Mutating a minibinder against flagellar protein FlbD

The target is flagellar protein FlbD from Bdellovibrionales, or possibly one domain of it: MEFHNFGSRKFMLELHKLNGESVWINPDQIKMIFQSPDTTLVFIDDSRMTVKDTVQEIDSKWSAFRRSLRLKEKSE

The starting design is a minibinder of 73 residues: QSDEELIEEIIEELLEELEEKIENGEMTEEEATEKVKKVLNNTLIIRGGRLSPFKNRKFIIMMINKVKKKLSQ

A model of the two together, with the target as the first chain:
Amino acid sequence: MEFHNFGSRKFMLELHKLNGESVWINPDQIKMIFQSPDTTLVFIDDSRMTVKDTVQEIDSKWSAFRRSLRLKEKSE
Amino acid sequence: QSDEELIEEIIEELLEELEEKIENGEMTEEEATEKVKKVLNNTLIIRGGRLSPFKNRKFIIMMINKVKKKLSQ
Repeated sequence: MEFHNFGSRKFMLELHKLNGESVWINPDQIKMIFQSPDTTLVFIDDSRMTVKDTVQEIDSKWSAFRRSLRLKEKSE
Repeated sequence: QSDEELIEEIIEELLEELEEKIENGEMTEEEATEKVKKVLNNTLIIRGGRLSPFKNRKFIIMMINKVKKKLSQ
């Protein structure tokens, strides 16, 4: 069953790079997150990106994102 | 590559940075060890579609002891 959100950012997290620039991250592409002290995302292809969001902030955004997906499934 | 292997690589990279700071007088061995502990305790992995703390306590203890030994050399 295909989900029709082509081109939509609603399946992505908004995080911020150290310079303040917004980046949109697909949570499915992340395998590990660590903080030392800036937060590093490790992607499934082993690439890395540094963001200024803390691990606690990312965890909160991730949980809200997952809750949002569950609500959509129930309303359909 | 396992989560433990990836974490070990990350910690080894961090240790190189911390050793330079200790040599330059910017950080003590105790401060560097605490930073490694914080990194290990704040690392999140994906489990069941959720972010979850990395919880392999035996591995974490082993890594901390390894770090303490290396920094004291």

All structures and binding effects described here come from computation, not from measurement.

1. Do Asn41Ser and Gly49Phe turn the starting design into a better or a worse binder? Result: Neither; predicted binding stays comparable. Binder position 41, in the second helix, has no lasting contact with the target as either residue. The backbone of loop residue Gly49 hydrogen-bonds to target Trp62 and Arg66. Phe49 keeps the bond to Trp62 but leans against Arg66 instead, possibly an even trade. The starting design remains the template, the best design so far, on which the next variant is built.

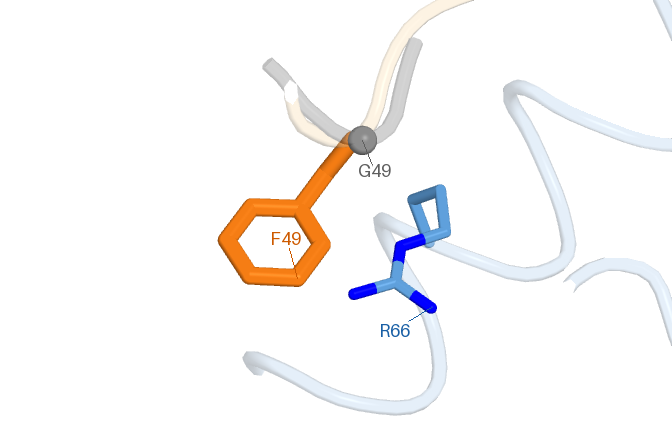
Gly49Phe beside target Arg66, with the old residue in gray, the new side chain in orange and target residues in blue. In every panel, a dashed line is a polar contact in that particular model; the discussion ignores those that don't recur across predictions.

2. How would you describe the impact of Ile7Phe on binding? Result: Strongly negative, according to the prediction. Ile7, in the binder's first helix, rests against target Met32. With phenylalanine there, the binder cannot be placed reliably on the target. Both residues are hydrophobic, so the likely trouble is shape: a rigid ring may not fit where isoleucine does. The template keeps Ile7.

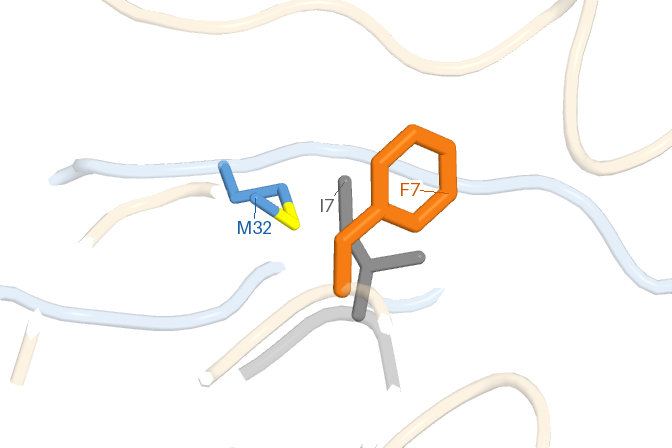
Ile7Phe with target Met32.

3. Does Glu13Lys improve complementarity with the target? Result: No, predicted binding worsens. Glu13, further along the binder's first helix, forms a salt bridge with target Arg48, whereas Lys13 finds no stable partner. Reversing the charge removes an attraction and may add repulsion from the arginine. Glu13 stays.

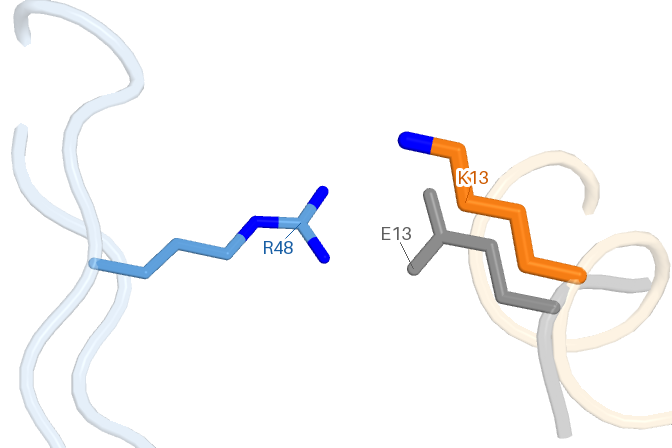
Glu13Lys with target Arg48.

4. If Val39Glu and Leu44Tyr were made, would binding suffer? Result: No, it is expected to hold steady. In the binder's second helix, Glu39 touches target Phe34 and Ser36 just as valine does. In its first strand, Tyr44 preserves the backbone hydrogen bond with target Ile33 and also reaches target Val55. Binder Asn42 gains a backbone bond with target Gln35, while binder Leu51 loses touch with target Ile58. These shifts may offset one another, and neither mutation is adopted.

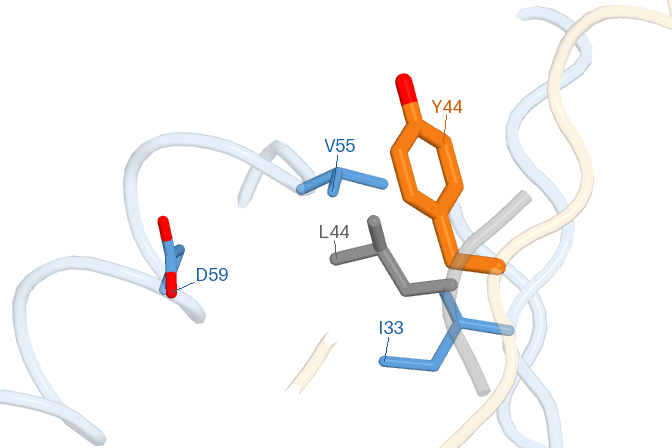
Leu44Tyr with target Ile33, Val55 and Asp59.

5. What change in predicted affinity follows from Lys35Leu? Result: Predicted affinity holds steady. Neither lysine nor leucine at this position in the binder's second helix engages the target consistently. A hydrophobic side chain presumably adds little when it has no surface to bury itself against. The template is unchanged.

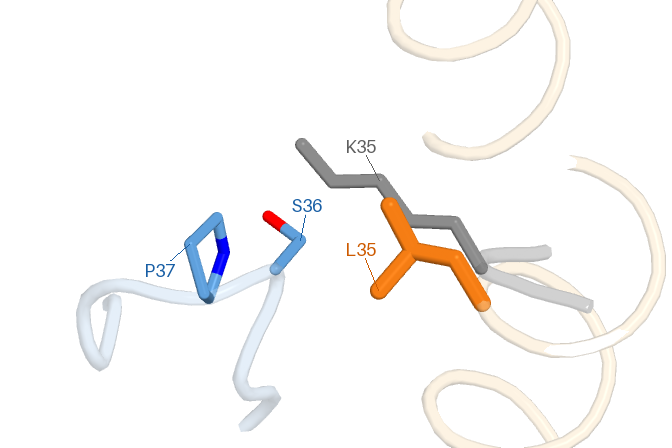
Lys35Leu with target Ser36 and Pro37.

6. Does combining Thr43Asp and Arg50Trp tend to improve or spoil binding? Result: It is predicted to spoil it badly. Binder loop residue Thr43 lies against target Met32 and Phe34, and Arg50, in the binder's second strand, sits close to target Arg66 and Arg70. The variant has no dependable bound arrangement. Burying an aspartate against hydrophobic residues could be costly, as could the bulk of tryptophan, but the two effects cannot be separated. Both are discarded.

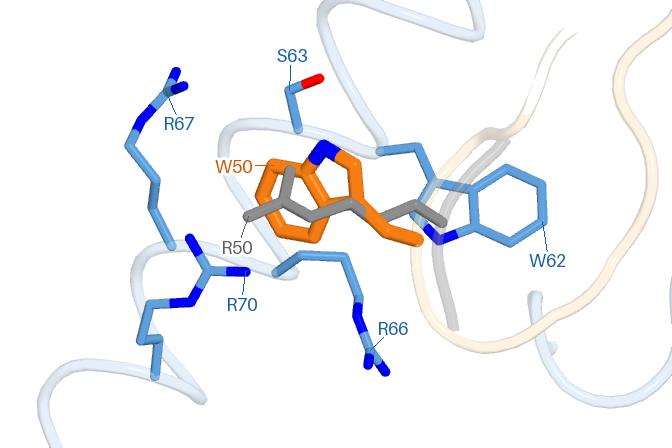
Arg50Trp with target Trp62, Ser63, Arg66, Arg67 and Arg70.

7. Does Val39Tyr make a better or a worse binder? Result: A far worse binder, by prediction. Binder Val39 sits against target Phe34 and Ser36, and with tyrosine the docking becomes uncertain. Since flexible glutamate is tolerated here in variant 4, polarity alone is an unlikely cause. More probably, the large ring lacks room. Val39 is retained.

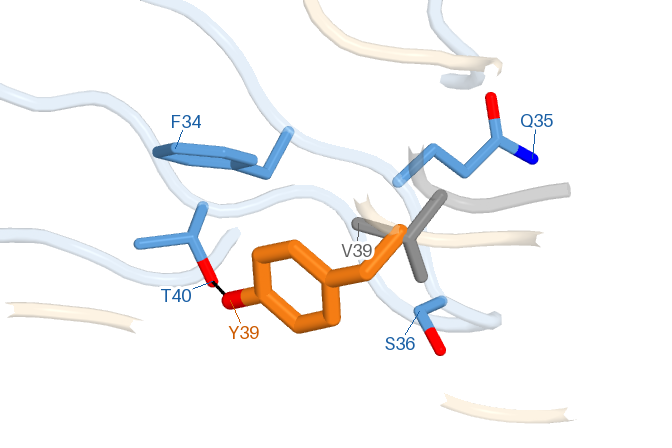
Val39Tyr with target Phe34, Gln35, Ser36 and Thr40.

8. What is the impact of Leu6Arg together with Ile45Tyr? Result: Very negative, most likely, as computed binding falls sharply. Leu6 in the binder's first helix and Ile45 in its first strand both touch target Met32, and no convincing complex emerges once they are replaced. Either a new charge or an added ring could disrupt this hydrophobic cluster. The template keeps both original residues.

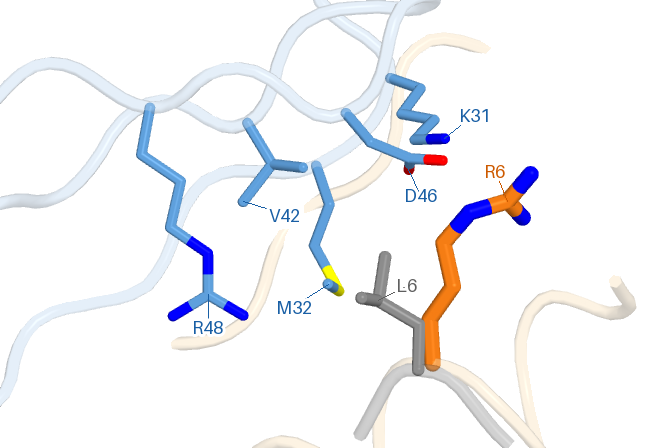
Leu6Arg with target Lys31, Met32, Val42, Asp46 and Arg48.

9. Do Ile45Met and Ile46Tyr improve the fit of the binder's first strand? Result: No, modelled binding worsens. Met45 still meets target Met32. Ile46 contacts target Ile30, Lys31 and Trp62; Tyr46 gives up Ile30 but adds a hydrogen bond to target Asp28 and a backbone bond with Lys31. Binder Leu51 also parts from target Ile58. The new bonds may not repay the lost hydrophobic contact, and both replacements remove β-branching, which suits strands. Neither is carried forward.

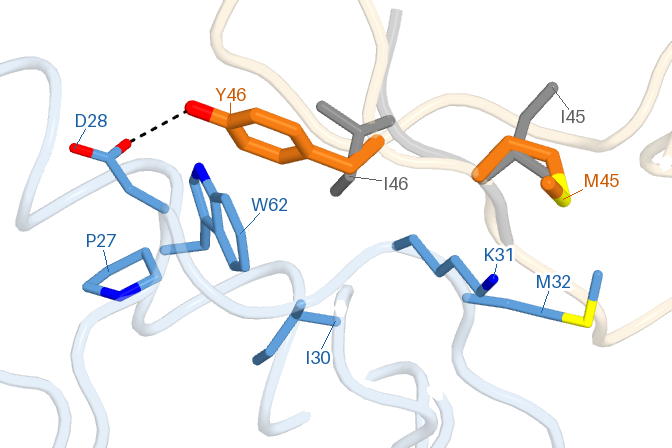
Ile46Tyr and Ile45Met with target Pro27, Asp28, Ile30, Lys31, Met32 and Trp62.

10. Would binding suffer if Ile10Phe and Val39Ile were introduced? Result: Yes, it is predicted to suffer. In the binder's first helix, Phe10 keeps isoleucine's contact with target Phe34 and extends to target Thr40. Ile39 has the same partners as valine, and binder Ile7 now reaches Phe34 too. The contacts do not explain the decline, though two larger side chains might crowd Phe34. The template stands.

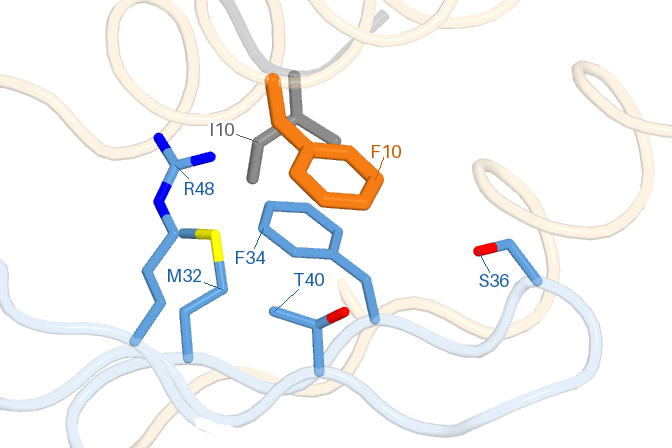
Ile10Phe with target Met32, Phe34, Ser36, Thr40 and Arg48.

11. How does predicted affinity respond to Arg50Asp? Result: Predicted affinity rises. Binder Arg50 rests against target Arg66, holding a positive charge near both that residue and Arg70. Asp50 forms a salt bridge with Arg66 instead, so repulsion plausibly gives way to attraction. The backbone of binder Gly48 also bonds to Arg66, although binder Ile45 slips off target Met32. This variant becomes the template.

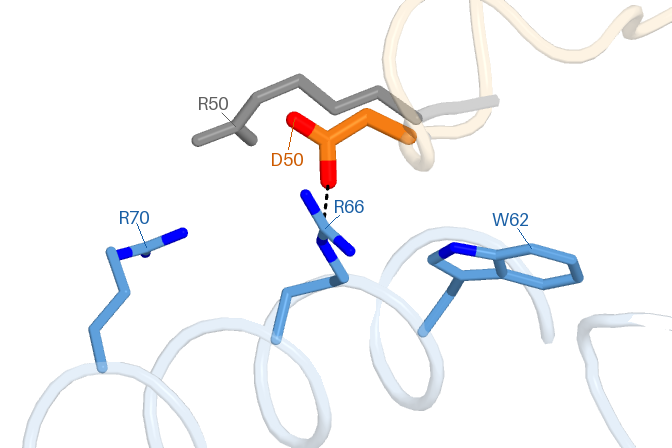
Arg50Asp with target Trp62, Arg66 and Arg70.

12. Does Ile10Thr tend to improve or spoil binding? Result: It tends to spoil it in the prediction. Binder Thr10 still touches target Phe34 and adds a hydrogen bond to target Arg48, while binder Ile45 returns to target Met32. Even so, threonine offers less hydrophobic surface than isoleucine and suits a helix less well, which may outweigh these gains. Ile10 is kept.

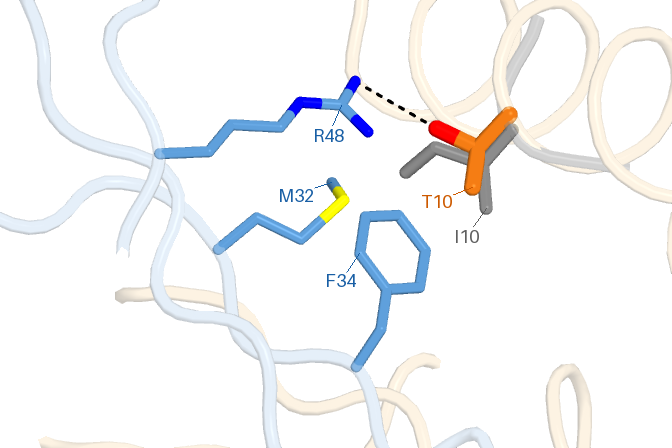
Ile10Thr with target Met32, Phe34 and Arg48.

13. Is the binder better or worse with Asp3Phe and Leu6Gly? Result: Much worse, as modelled. In the binder's first helix, position 3 switches from target Met32 to Lys31. Leu6 covers both of those residues in the current template, but Gly6 only grazes Met32. Binder Ile45 regains Met32 and binder Ile46 gains a backbone bond with Lys31, while binder Gly48 loses its bond to target Arg66. Glycine probably leaves a gap and loosens the helix, though Phe3 may share the blame. Both mutations are dropped.

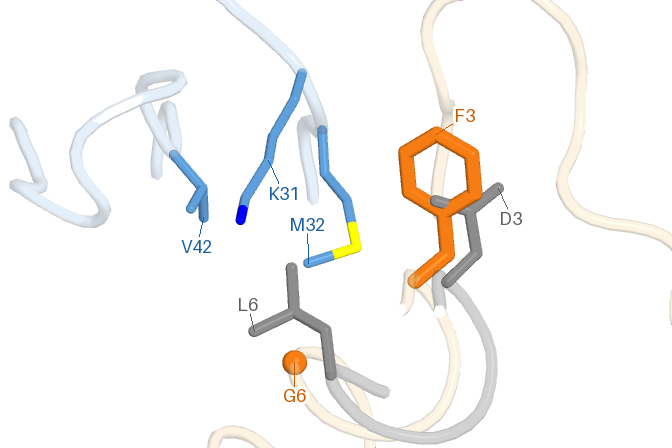
Leu6Gly and Asp3Phe with target Lys31, Met32 and Val42.

14. How would you describe the effect of Leu51Ile? Result: Positive for predicted binding. Leu51, in the binder's second strand, touches target Ile33, Ile58, Asp59 and Trp62, whereas Ile51 keeps only Trp62. Binder Gly48 also loses its bond to target Arg66. However, binder Ile45 and Ile46 both settle against target Met32, and Ile46 forms a backbone bond with target Lys31. The β-branched isoleucine may steady the binder's strands and help them pair with the target. Ile51 joins Asp50 in the template.

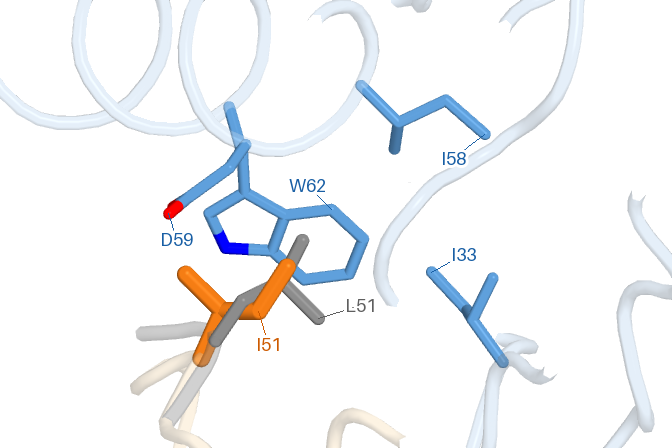
Leu51Ile with target Ile33, Ile58, Asp59 and Trp62.

15. Do Leu44Arg and Ile46Val improve complementarity at the interface? Result: Yes, computed binding improves. Binder Arg44 keeps the backbone bond with target Ile33, trades leucine's packing against that residue for Val55, and forms a salt bridge with target Asp59. Binder Val46 holds onto target Ile30 and Lys31, backbone bond included, and exchanges Met32 and Ile33 for Trp62. Elsewhere, binder Asp3 gains target Met32, while binder Val39 and Asn42 leave target Phe34 and Val55, respectively. The salt bridge is a plausible contributor, but neither mutation is tested alone. Both enter the template.

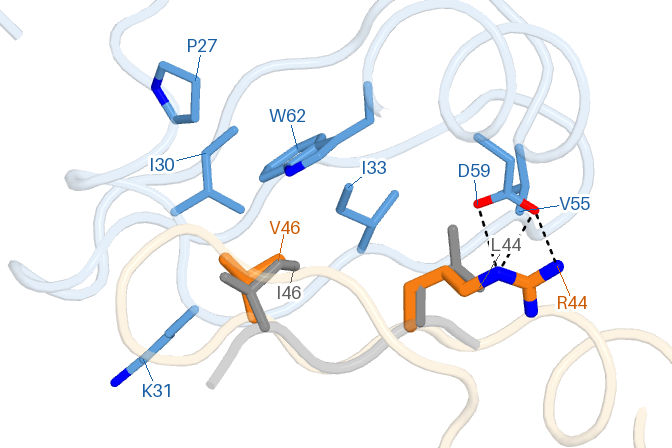
Ile46Val and Leu44Arg with target Pro27, Ile30, Lys31, Ile33, Val55, Asp59 and Trp62.

16. If Leu6Tyr and Asp50Tyr were made, would binding suffer? Result: No, it is predicted to stay level. Binder Tyr6 keeps leucine's contact with target Met32, spreads to Phe34 and Val42, and hydrogen-bonds to Arg48. Binder Tyr50 replaces the salt bridge to target Arg66 with a hydrogen bond and packing. Binder Asn42 and Arg44 regain target Val55 and Ile33, respectively, and binder Thr43 loses Met32. A gain at one site could be masking a loss at the other. The template is unchanged.

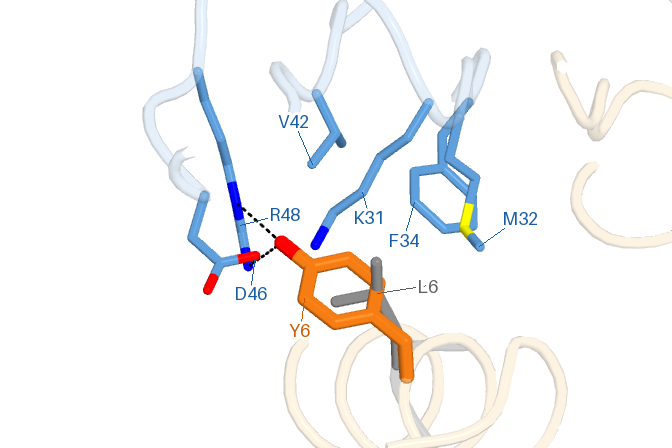
Leu6Tyr with target Lys31, Met32, Phe34, Val42, Asp46 and Arg48.

The best design overall is variant 15, which carries Leu44Arg, Ile46Val, Arg50Asp and Leu51Ile. It has a confidently modelled interface and is predicted to bind far better than the starting design.

Its sequence is: QSDEELIEEIIEELLEELEEKIENGEMTEEEATEKVKKVLNNTRIVRGGDISPFKNRKFIIMMINKVKKKLSQ

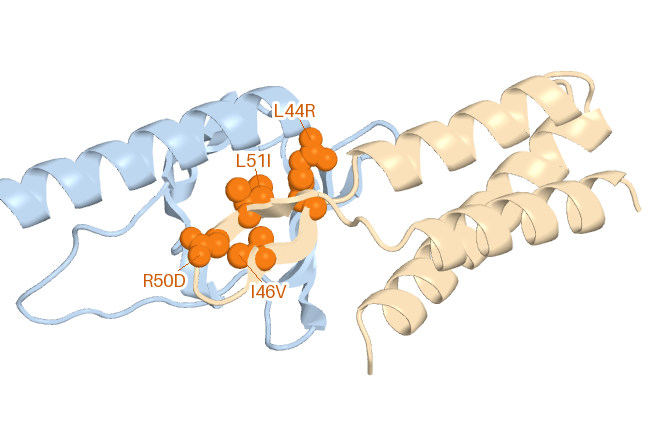
The whole final complex, with the target in pale blue, the binder in pale orange and side chains that differ from the start as orange spheres.

The predictions favor a binder that covers target Met32 and Phe34 with moderately sized, largely hydrophobic side chains, here Leu6, Ile7, Ile10, Thr43 and Ile45, with Val39 beside target Ser36. They also favor a strand that pairs with the target backbone at Lys31 and Ile33 through binder positions 46 and 44. Compact, β-branched Val46 and Ile51 meet target Trp62. Around this core, the preferred charges oppose the target's: binder Glu13 for Arg48, Arg44 for Asp59 and Asp50 for Arg66.

The predictions disfavor aromatic rings at binder positions 7 and 39, threonine at 10, and positive charge at 13 or 50. Paired mutations also suggest caution with glycine or arginine at 6, aspartate at 43, and rings at 10, 45 or 46, although tyrosines at 6 and 50 are tolerated together. Extra contacts alone do not ensure better predicted binding; shape and charge appear to matter more.